Side-chain preferences of an antibody Fv against an ACT domain-containing protein

A surface that mixes charged, polar and hydrophobic side chains sets a binder a difficult chemical problem: it must shield nonpolar patches from water while offering partners to the polar groups that it buries alongside them. The site considered here, a set of strands and loops on an ACT domain-containing protein from Actinomycetes, was such a surface. Variants of an antibody Fv were compared against it, each built on the working design, meaning the best one so far. All structures and effects on binding were computed predictions rather than measurements.

The target sequence was: MTGDLVMAARNRVLGSRGPRESRYAQLPVLPIGSVSTRYYVSIHVADKPGVLSTVAAEFAKRDISIAEVRQEGVADEGGHPIGARIVVITHRATDAALSDTVAALADLDVVKRVASVLRLEGTAE

The starting Fv, numbered sequentially along each chain, was: VH: QVQLVQSGAEVKKPGASVKVSCKAFGYTSTDFFIHWVRQAPGQGLEWVGWIFLSVGDTNYAQKFQGRVTMTRDTSISTAYMELSRLRSDDTAVYYCARFDLEYYASDIWGQGTMVTVSS VL: DIQMTQSPSSVSASVGDRVTIACRASESISNYLNWYQQRPGKAPQLLIYAASTLHSGVPSRFSGSGSGTDFTLTINSLQPEDFATYYCQQSNYFSPTFGGGTKLEIK

A model of the two together, with the target as the first chain:
């Protein structure tokens, strides 16, 4: 009945842990679609040199132009470094290209997880 | 479990500013989005903007661009919304809500803060 | 901005009735459509997300359907506690917008 989200929900029911599991954070599968939008992507990564370049390259491989990228350190409750967070804001990209990028990011050794993938209105050329 | 508690009601004159707080209680990280939604008396829900607590990124509805500022203090798990140059049609209940990335929906709401703007 | 149009703006019904509320998006939002229930004097509460998935604790008499631009919320066998205003919201974009609301009054 409903498109991409119903398929994701059915897959989770077959092997799911519960209704509050993040559809994008733990299983970074985006709905298939033809819509072209800007994306806000938050990625938890290892705190290593060159990780930003590695992440940016995955977007470039799929012809996704980056409007903005930032990295900041992440610490535990005691203030000890435990990794870094990268935020990427894209120019317009198709859902398919973004989904492929997220899947590739999730397979990188330096990527702990893709924490969020959000569609934004507007245009940043 | 997460609970959102907002600051108390405010009465302001036109041209003033108001700052509403939204404190998260429970054992949660700051790795989530707080959306601000307002509701004028007898009217519907209107999205004002969001803030990502851990990073501080914001996004505002075009209607509020230039008048709204959202900030946070991660040490006390609190988000703030400040609305400036108030006018009578800003009179509303202002809600904060946590946006759940599993559901892409607001699953936890604060109790609301009444802001009254009157001359 | 995505415009969300709800209809009707209000409806009166009796306990036990079947009520249907419509929501239309100005462009396709796939199934990123949420329904909220707001009782008088209370904050909104999530009822349905992803067009048709009931949030935890929501009675099975509620159901949602649709995709793309046209969505419906159905309440089967209306109960007195269902007296509230219902809002749809698109979350396809992370600048979510709400429908105008439907006030459900029990006769």
């Amino acid at each position: 009945m409903t498109g991409d989200l119903v398929m994701a929900a059915r897959n989770r029911v077959l092997g799911s842990r519960g209704p509050r599991e993040s559809r994008y954070a733990q299983l970074p599968v985006l709905p298939i679609g033809s819509v072209s939008t800007r994306y806000y992507v938050s990625i938890h990564v290892a705190d290593k040199p060159g990780v930003l370049s590695t992440v940016a390259a995955e977007f470039a491989k799929r012809d996704i132009s980056i409007a903005e990228v930032r990295q900041e350190g992440v610490a535990d409750e005691g203030g000890h470094p435990i990794g870094a967070r990268i935020v990427v804001i894209t120019h317009r990209a198709t859902d398919a290209a973004l989904s492929d990028t997220v899947a590739a990011l999730a397979d990188l050794d330096v990527v702990k997880r893709v924490a969020s993938v959000l569609r934004l209105e507007g245009t940043a050329e | 479990q997460v609970q959102l508690v907002q600051s108390g009601a405010e009465v302001k004159k036109p041209g003033a500013s108001v700052k509403v707080s939204c404190k998260a209680f429970g054992y949660t990280s700051t790795d989530f989005f707080i959306h601000w939604v307002r509701q004028a008396p007898g009217q519907g829900l209107e999205w004002v903007g969001w803030i990502f607590l851990s990073v501080g990124d914001t996004n505002y509805a075009q209607k509020f661009q230039g008048r709204v500022t959202m900030t946070r203090d991660t040490s006390i798990s609190t988000a703030y919304m400040e609305l400036s140059r108030l006018r009578s049609d800003d009179t509303a209940v202002y809600y904060c809500a946590r946006f759940d990335l599993e559901y892409y929906a607001s699953d936890i709401w604060g109790q609301g803060t009444m802001v009254t703007v009157s001359s | 901005d995505i415009q969300m149009t709800q209809s009707p703006s209000s409806v009166s019904a009796s306990v036990g009735d079947r009520v249907t509320i419509a929501c239309r998006a100005s462009e396709s939002i796939s199934n990123y459509l949420n329904w909220y229930q707001q009782r008088p004097g209370k904050a909104p509460q999530l009822l349905i997300y992803a067009a048709s998935t009931l949030h935890s604790g929501v009675p099975s008499r509620f159901s949602g359907s649709g995709s793309g631009t046209d969505f419906t919320l159905t309440i089967n066998s209306l109960q007195p506690e269902d007296f509230a205003t219902y809002y749809c919201q698109q979350s396809n974009y992370f600048s979510p917008t709400f429908g105008g609301g439907t006030k459900l009054e029990i006769k």

In the starting model, heavy-chain Asp31 formed salt bridges with target Arg85 and Arg113, and heavy-chain Asp57 with target Arg70, while heavy-chain Phe33 and Phe52 lay against target Tyr40. The light chain's third hypervariable loop, CDR-L3, followed the target from Leu118 to Glu121.

The first step, heavy-chain Arg98→Trp, lowered predicted binding and was discarded. The arginine, at the base of CDR-H3, had made no persistent contact with the target, yet with tryptophan the complex could not be modelled reliably. Arginine here often supports the loop's shape, so the damage may have been indirect.

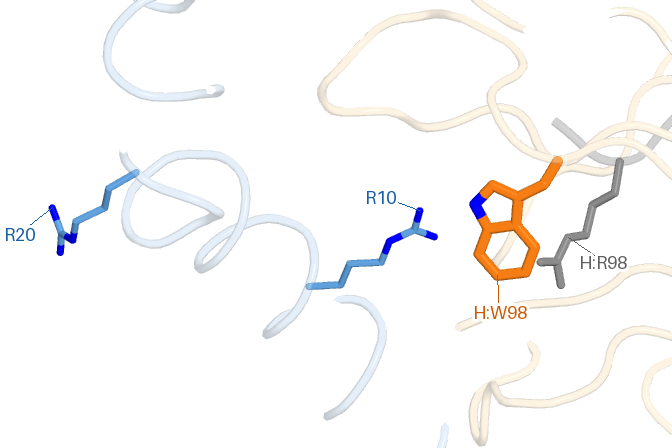
Heavy-chain Arg98→Trp with target Arg10 and Arg20, showing, as in all close-ups, the old side chain in gray, the new one in orange and target residues in blue. Only one of the repeated predictions is pictured each time, with dashes for its possible hydrogen bonds; the text counts only contacts that most of the models share.

For light-chain Asn92→Phe, the result was a large improvement in predicted binding, and the variant became the working design. This CDR-L3 asparagine had hydrogen-bonded to target Arg119; the phenylalanine, in a shifted pose, rested against both Arg119 and target Ile32. Arginine offers a flat charged group and an aliphatic stem, and covering it with a ring was probably worth more than a hydrogen bond that water could also supply.

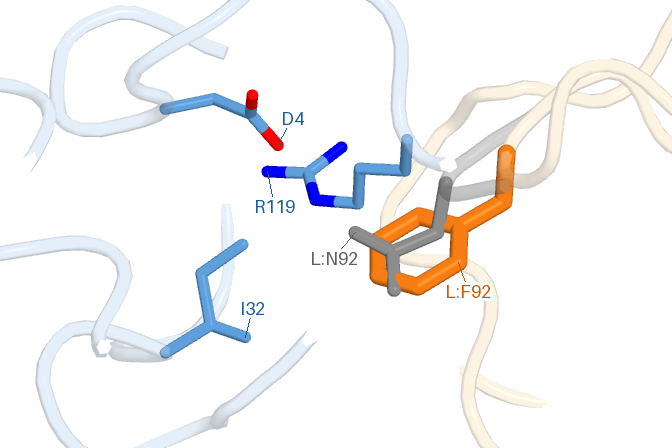
Light-chain Asn92→Phe with target Asp4, Ile32 and Arg119.

Heavy-chain Glu102→Asp brought no appreciable difference in predicted binding from the working design and was not adopted at this step. The change shortened a CDR-H3 side chain while preserving its charge, and neither acid engaged the target consistently.

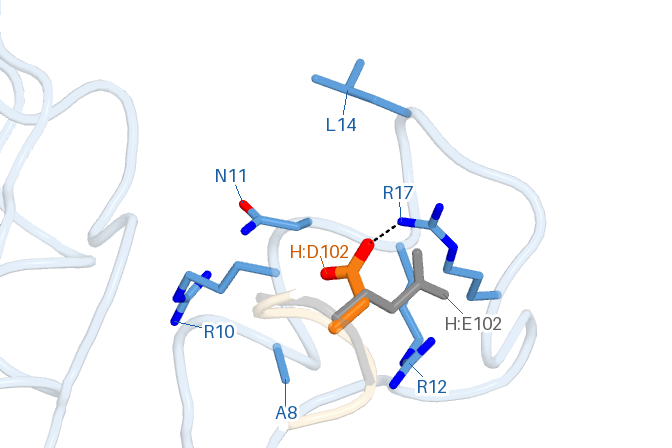
Heavy-chain Glu102→Asp with target Arg10, Arg12, Leu14 and Arg17.

Against the target, the heavy-chain Val55→Thr form was predicted to perform worse than the working design. In CDR-H2, valine had leaned on target Arg85, whereas threonine only grazed that residue and its neighbours. The two are similar in size, so exchanging a methyl for a hydroxyl presumably cost nonpolar contact without earning a hydrogen bond. Valine stayed.

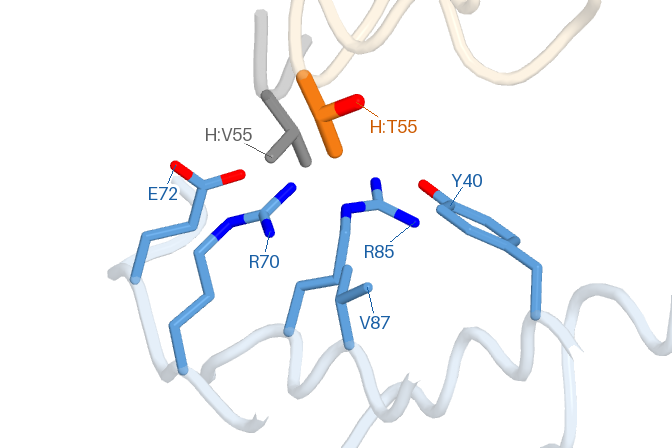
Heavy-chain Val55→Thr with target Tyr40, Arg70, Glu72, Arg85 and Val87.

With light-chain Tyr93→Pro, predicted binding fell sharply, and the change was rejected. The CDR-L3 tyrosine had spread across target Thr37, Arg119, Leu120 and Glu121, while the proline variant had no dependable placement. Proline removed the broad aromatic surface and may also have distorted the backbone beside light-chain Phe94, which had shared a main-chain hydrogen bond with target Arg119.

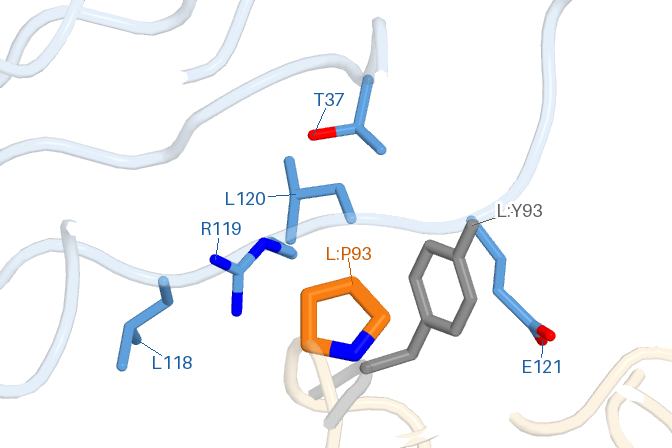
Light-chain Tyr93→Pro, superimposed on the earlier design's pose, with target Thr37 and Leu118 to Glu121.

The outcome of heavy-chain Leu101→Phe/Glu102→Asp together with light-chain Pro96→Leu was improved predicted binding, and all three were carried forward. In CDR-H3, Leu101 had only skimmed target Ala115, Ser116 and Leu118, but Phe101 settled against the latter two, while heavy-chain Tyr104 gave up its contact with Leu118. Heavy-chain Asp102 merely brushed target Met1 and Leu14, and light-chain position 96 held no lasting contact before or after. Fuller coverage of the strand by phenylalanine was a plausible explanation, although no variant isolated it.

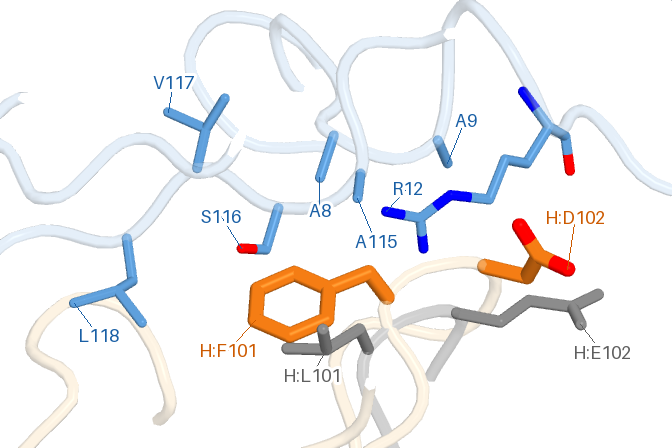
Heavy-chain Leu101→Phe/Glu102→Asp with target Ala8, Arg12 and Ala115 to Leu118.

Heavy-chain Asn59→Ser/Tyr104→Phe with light-chain Tyr32→Leu was a predicted regression from the working design and was set aside. Lacking the hydroxyl, heavy-chain residue 104 lost its hydrogen bond to the backbone of target Val117 and lay against target Leu27. Light-chain residue 32, previously in marginal contact, now met target Pro28, while heavy-chain residue 59 remained unengaged. The pose moved, and heavy-chain Asp102 gained a salt bridge with target Arg23. The lost hydrogen bond may have outweighed these gains, but the changes could not be separated.

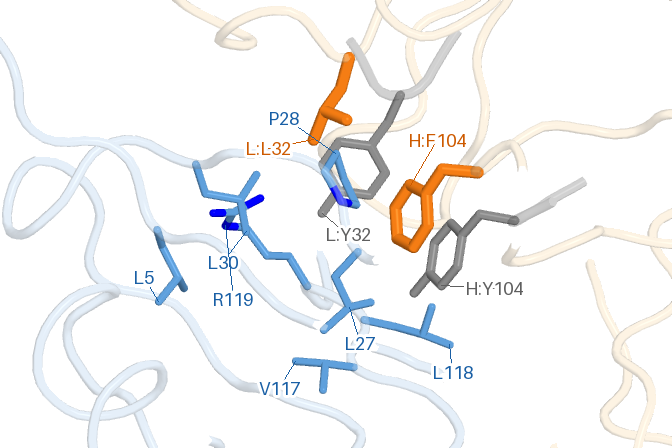
Light-chain Tyr32→Leu and heavy-chain Tyr104→Phe with target Leu27, Pro28 and Val117.

The heavy-chain Thr28→Tyr form was predicted to bind better than the working design and replaced it. Threonine in CDR-H1 had kept no regular contact, whereas the longer tyrosine reached target Glu77 in a loop. As the Fv repositioned, heavy-chain Asp31 gained hydrogen bonds to target Ser42 and Ser116, and heavy-chain Phe33 closed onto Ser116. The benefit may therefore have come partly from a better fit against these strand serines.

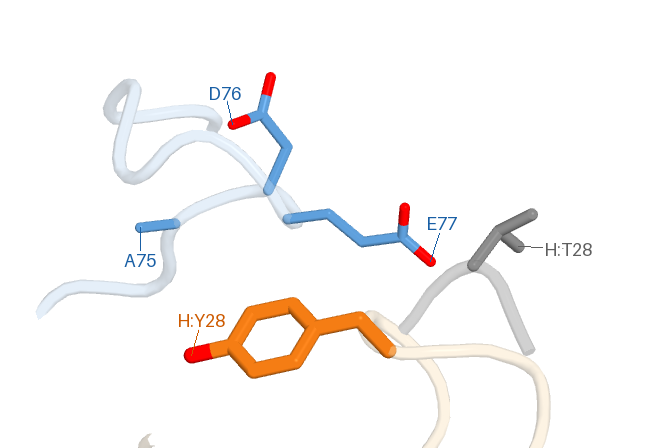
Heavy-chain Thr28→Tyr with target Ala75, Asp76 and Glu77.

With heavy-chain Phe101→Tyr and light-chain Ser28→Met/Phe92→His, computed binding dropped steeply, and none of the changes was kept. Heavy-chain Tyr101 still covered target Ser116 but no longer Leu118. Light-chain His92 stayed against target Arg119 and hydrogen-bonded to target Asp4, but left target Val35; light-chain Met28 made only a glancing new contact with target Pro31. In the altered pose, heavy-chain Ser54 bonded to target Arg85, while the recently gained serine contacts disappeared. More polar rings may have suited the hydrophobic patches poorly, though no single change could be blamed.

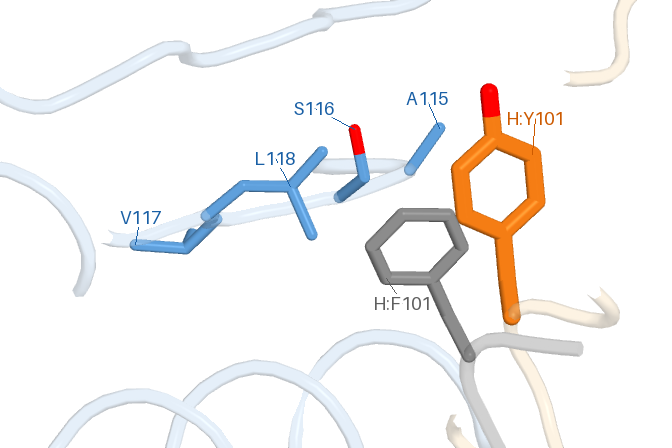
Heavy-chain Phe101→Tyr with target Ala115 to Leu118.

The consequence of heavy-chain Asp102→Trp was a severe deterioration in predicted binding, so aspartate remained. It had scarcely reached target Leu14, and the tryptophan residue made only a backbone hydrogen bond with target Arg10. Heavy-chain Asp31 gained a salt bridge with target Arg113 but lost its bonds to target Ser42 and Ser116. The bulky ring apparently disturbed the interface without finding a surface of its own.

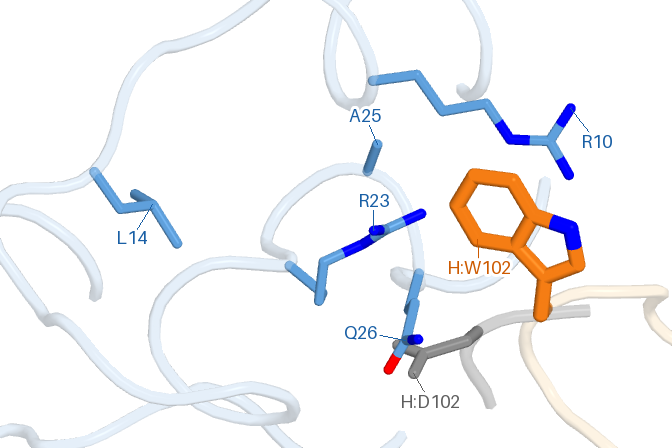
Heavy-chain Asp102→Trp with target Arg10, Leu14 and Arg23.

Light-chain Phe92→Met marked a decline from the working design in predicted binding and was not retained. Methionine preserved the contact with target Arg119 and added a backbone hydrogen bond there, but exchanged target Val35 for Leu30. The Fv shifted, breaking hydrogen bonds from light-chain Asp1 to target Glu121 and from light-chain Tyr32 to target Val6. Hydrophobicity alone thus seemed insufficient, and the rigid ring may have helped to position the light chain.

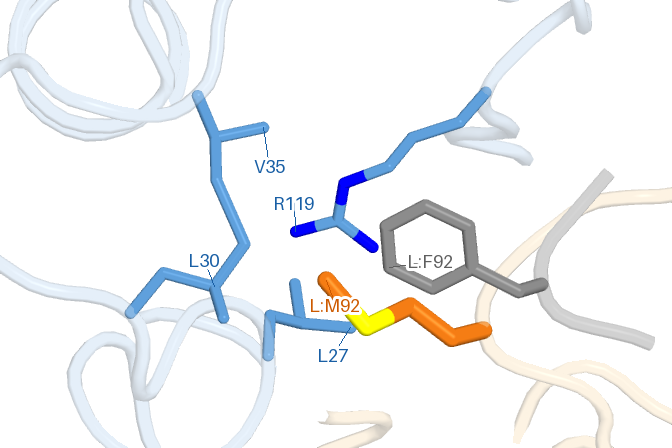
Light-chain Phe92→Met with target Leu27, Leu30, Val35 and Arg119.

Against the target, the heavy-chain Tyr103→Trp form was computed to perform far worse than the working design and was dropped. The CDR-H3 tyrosine had no stable target partner, and tryptophan touched target Arg10 and Arg17 only lightly. The pose changed, however, and heavy-chain Asp31 and Phe33 lost their hold on the target serines, suggesting that extra bulk in this loop unseated CDR-H1.

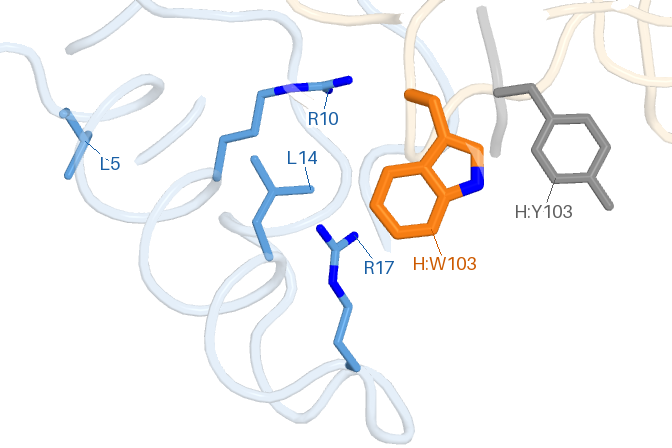
Heavy-chain Tyr103→Trp with target Leu5, Arg10, Leu14 and Arg17.

After light-chain Ser28→Ile, predicted binding stayed about level, and serine was kept. Neither residue at this CDR-L1 position engaged the target persistently. The hydrogen bonds from light-chain Asp1 to target Glu121 and light-chain Tyr32 to target Val6 vanished here too, so their loss alone was unlikely to explain the earlier methionine result at light-chain position 92.

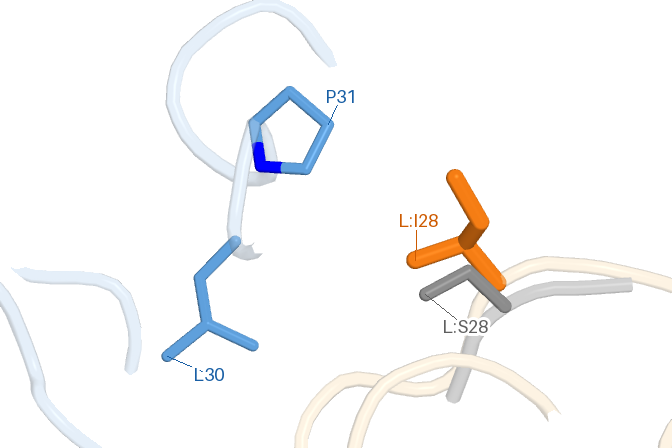
Light-chain Ser28→Ile with target Leu30 and Pro31.

For heavy-chain Phe52→Leu, the finding was much weaker predicted binding, and the working design stood. The CDR-H2 phenylalanine had spanned target Tyr40, Ser42 and Arg85, of which leucine reached only Tyr40. As the complex rearranged, heavy-chain Trp50 left target Tyr40 and light-chain Tyr32 lost its bond to target Val6, although heavy-chain Thr30 gained one to target Arg85. The broad ring probably bridged adjacent strands as a smaller, branched side chain could not.

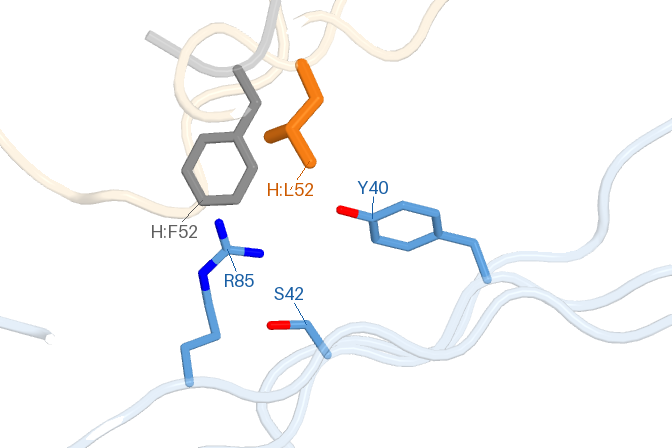
Heavy-chain Phe52→Leu with target Tyr40, Ser42 and Arg85.

Heavy-chain Tyr28→Arg/Asp57→Gly with light-chain Tyr32→Phe was a large predicted setback from the working design and went no further. No trustworthy pose emerged, so only the former contacts could be interpreted. Heavy-chain Tyr28 had rested on target Glu77, and heavy-chain Asp57 had joined target Tyr40 by a hydrogen bond and Arg70 by a salt bridge. Light-chain Tyr32 had bonded to the backbone of target Val6 and Met7, which a phenylalanine side chain cannot do. Any of these losses could have contributed.

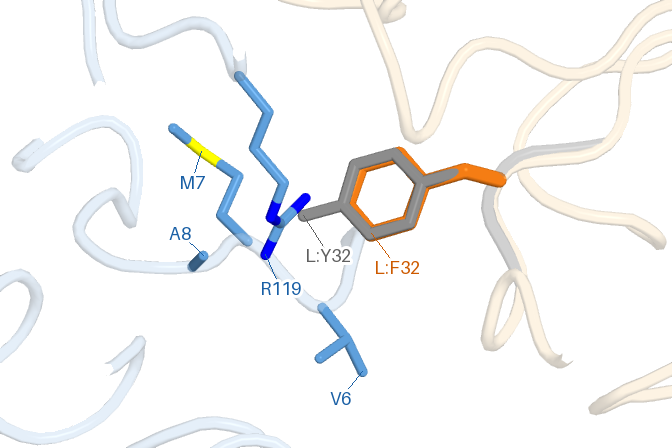
Light-chain Tyr32→Phe, superimposed on the earlier design's pose, with target Val6, Met7, Ala8 and Arg119.

The light-chain Phe92→Asn form was predicted to bind far worse than the working design, which kept its phenylalanine. Restoring the starting residue traded ring contacts with target Val35 and Arg119 for a hydrogen bond to Arg119. The pose moved, and heavy-chain Asp31 and Phe33 again parted from the target serines. This mirrored the second step and suggested that the ring influenced the seating of both chains.

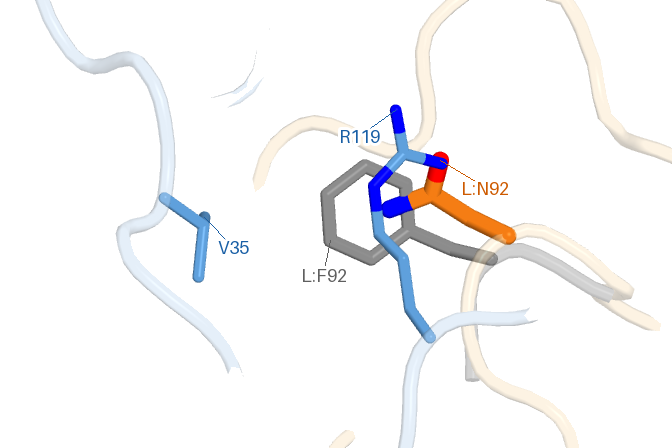
Light-chain Phe92→Asn with target Val35 and Arg119.

With light-chain Tyr93→Asn, modelled binding went down greatly, and tyrosine was retained. Asparagine still met target Arg119 and Glu121, even hydrogen-bonding to the latter, but no longer covered Thr37 or Leu120. In the displaced pose, heavy-chain Asp31 paired with target Arg113 and heavy-chain Ser54 with target Arg85, while the contacts of heavy-chain Asp31 and Phe33 with the target serines were lost. Taken with the proline variant, this pointed to the breadth of the tyrosine as the useful property.

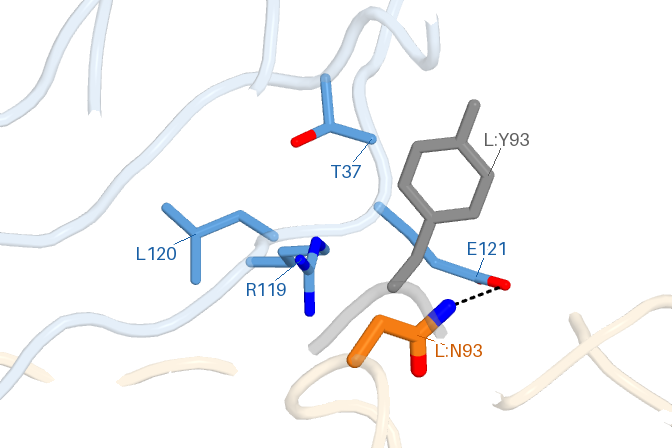
Light-chain Tyr93→Asn with target Thr37, Arg119, Leu120 and Glu121.

The best design overall was therefore that of the eighth step, carrying heavy-chain Thr28→Tyr/Leu101→Phe/Glu102→Asp and light-chain Asn92→Phe/Pro96→Leu. Its interface was modelled with confidence, and it was predicted to bind far better than the start.

Its sequence was: VH: QVQLVQSGAEVKKPGASVKVSCKAFGYYSTDFFIHWVRQAPGQGLEWVGWIFLSVGDTNYAQKFQGRVTMTRDTSISTAYMELSRLRSDDTAVYYCARFDFDYYASDIWGQGTMVTVSS VL: DIQMTQSPSSVSASVGDRVTIACRASESISNYLNWYQQRPGKAPQLLIYAASTLHSGVPSRFSGSGSGTDFTLTINSLQPEDFATYYCQQSFYFSLTFGGGTKLEIK

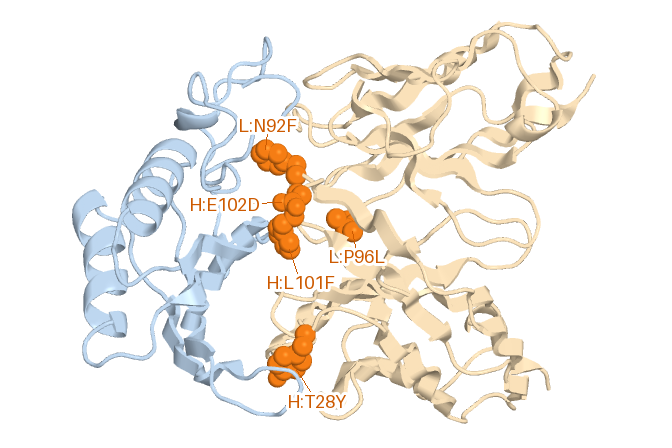
The whole final complex, with the target in pale blue, the binder in pale orange and side chains that differ from the start as orange spheres.

Taken together, the predictions favored aromatic side chains laid across the target's strands and loops. The clearest cases were light-chain Phe92 against target Val35 and Arg119, light-chain Tyr93 across target Thr37 and Arg119 to Glu121, and heavy-chain Phe52 over target Tyr40, Ser42 and Arg85. They also favored heavy-chain Tyr28 at target Glu77 and nonpolar heavy-chain Val55 beside target Arg85. Heavy-chain Phe101, on target Ser116 and Leu118, was supported only by combined changes.

Around these rings, the favored model placed heavy-chain Asp31 among target Ser42, His44, Arg85 and Ser116, heavy-chain Asp57 at target Tyr40 and Arg70, and heavy-chain Tyr104 and light-chain Tyr32 in hydrogen bonds with the target backbone, although none was varied alone. The predictions tolerated either acid at heavy-chain position 102 and isoleucine at light-chain position 28. They disfavored tryptophan at heavy-chain positions 98, 102 and 103, and the replacement of the principal rings by nonaromatic residues, even where the replacement offered a new hydrogen bond.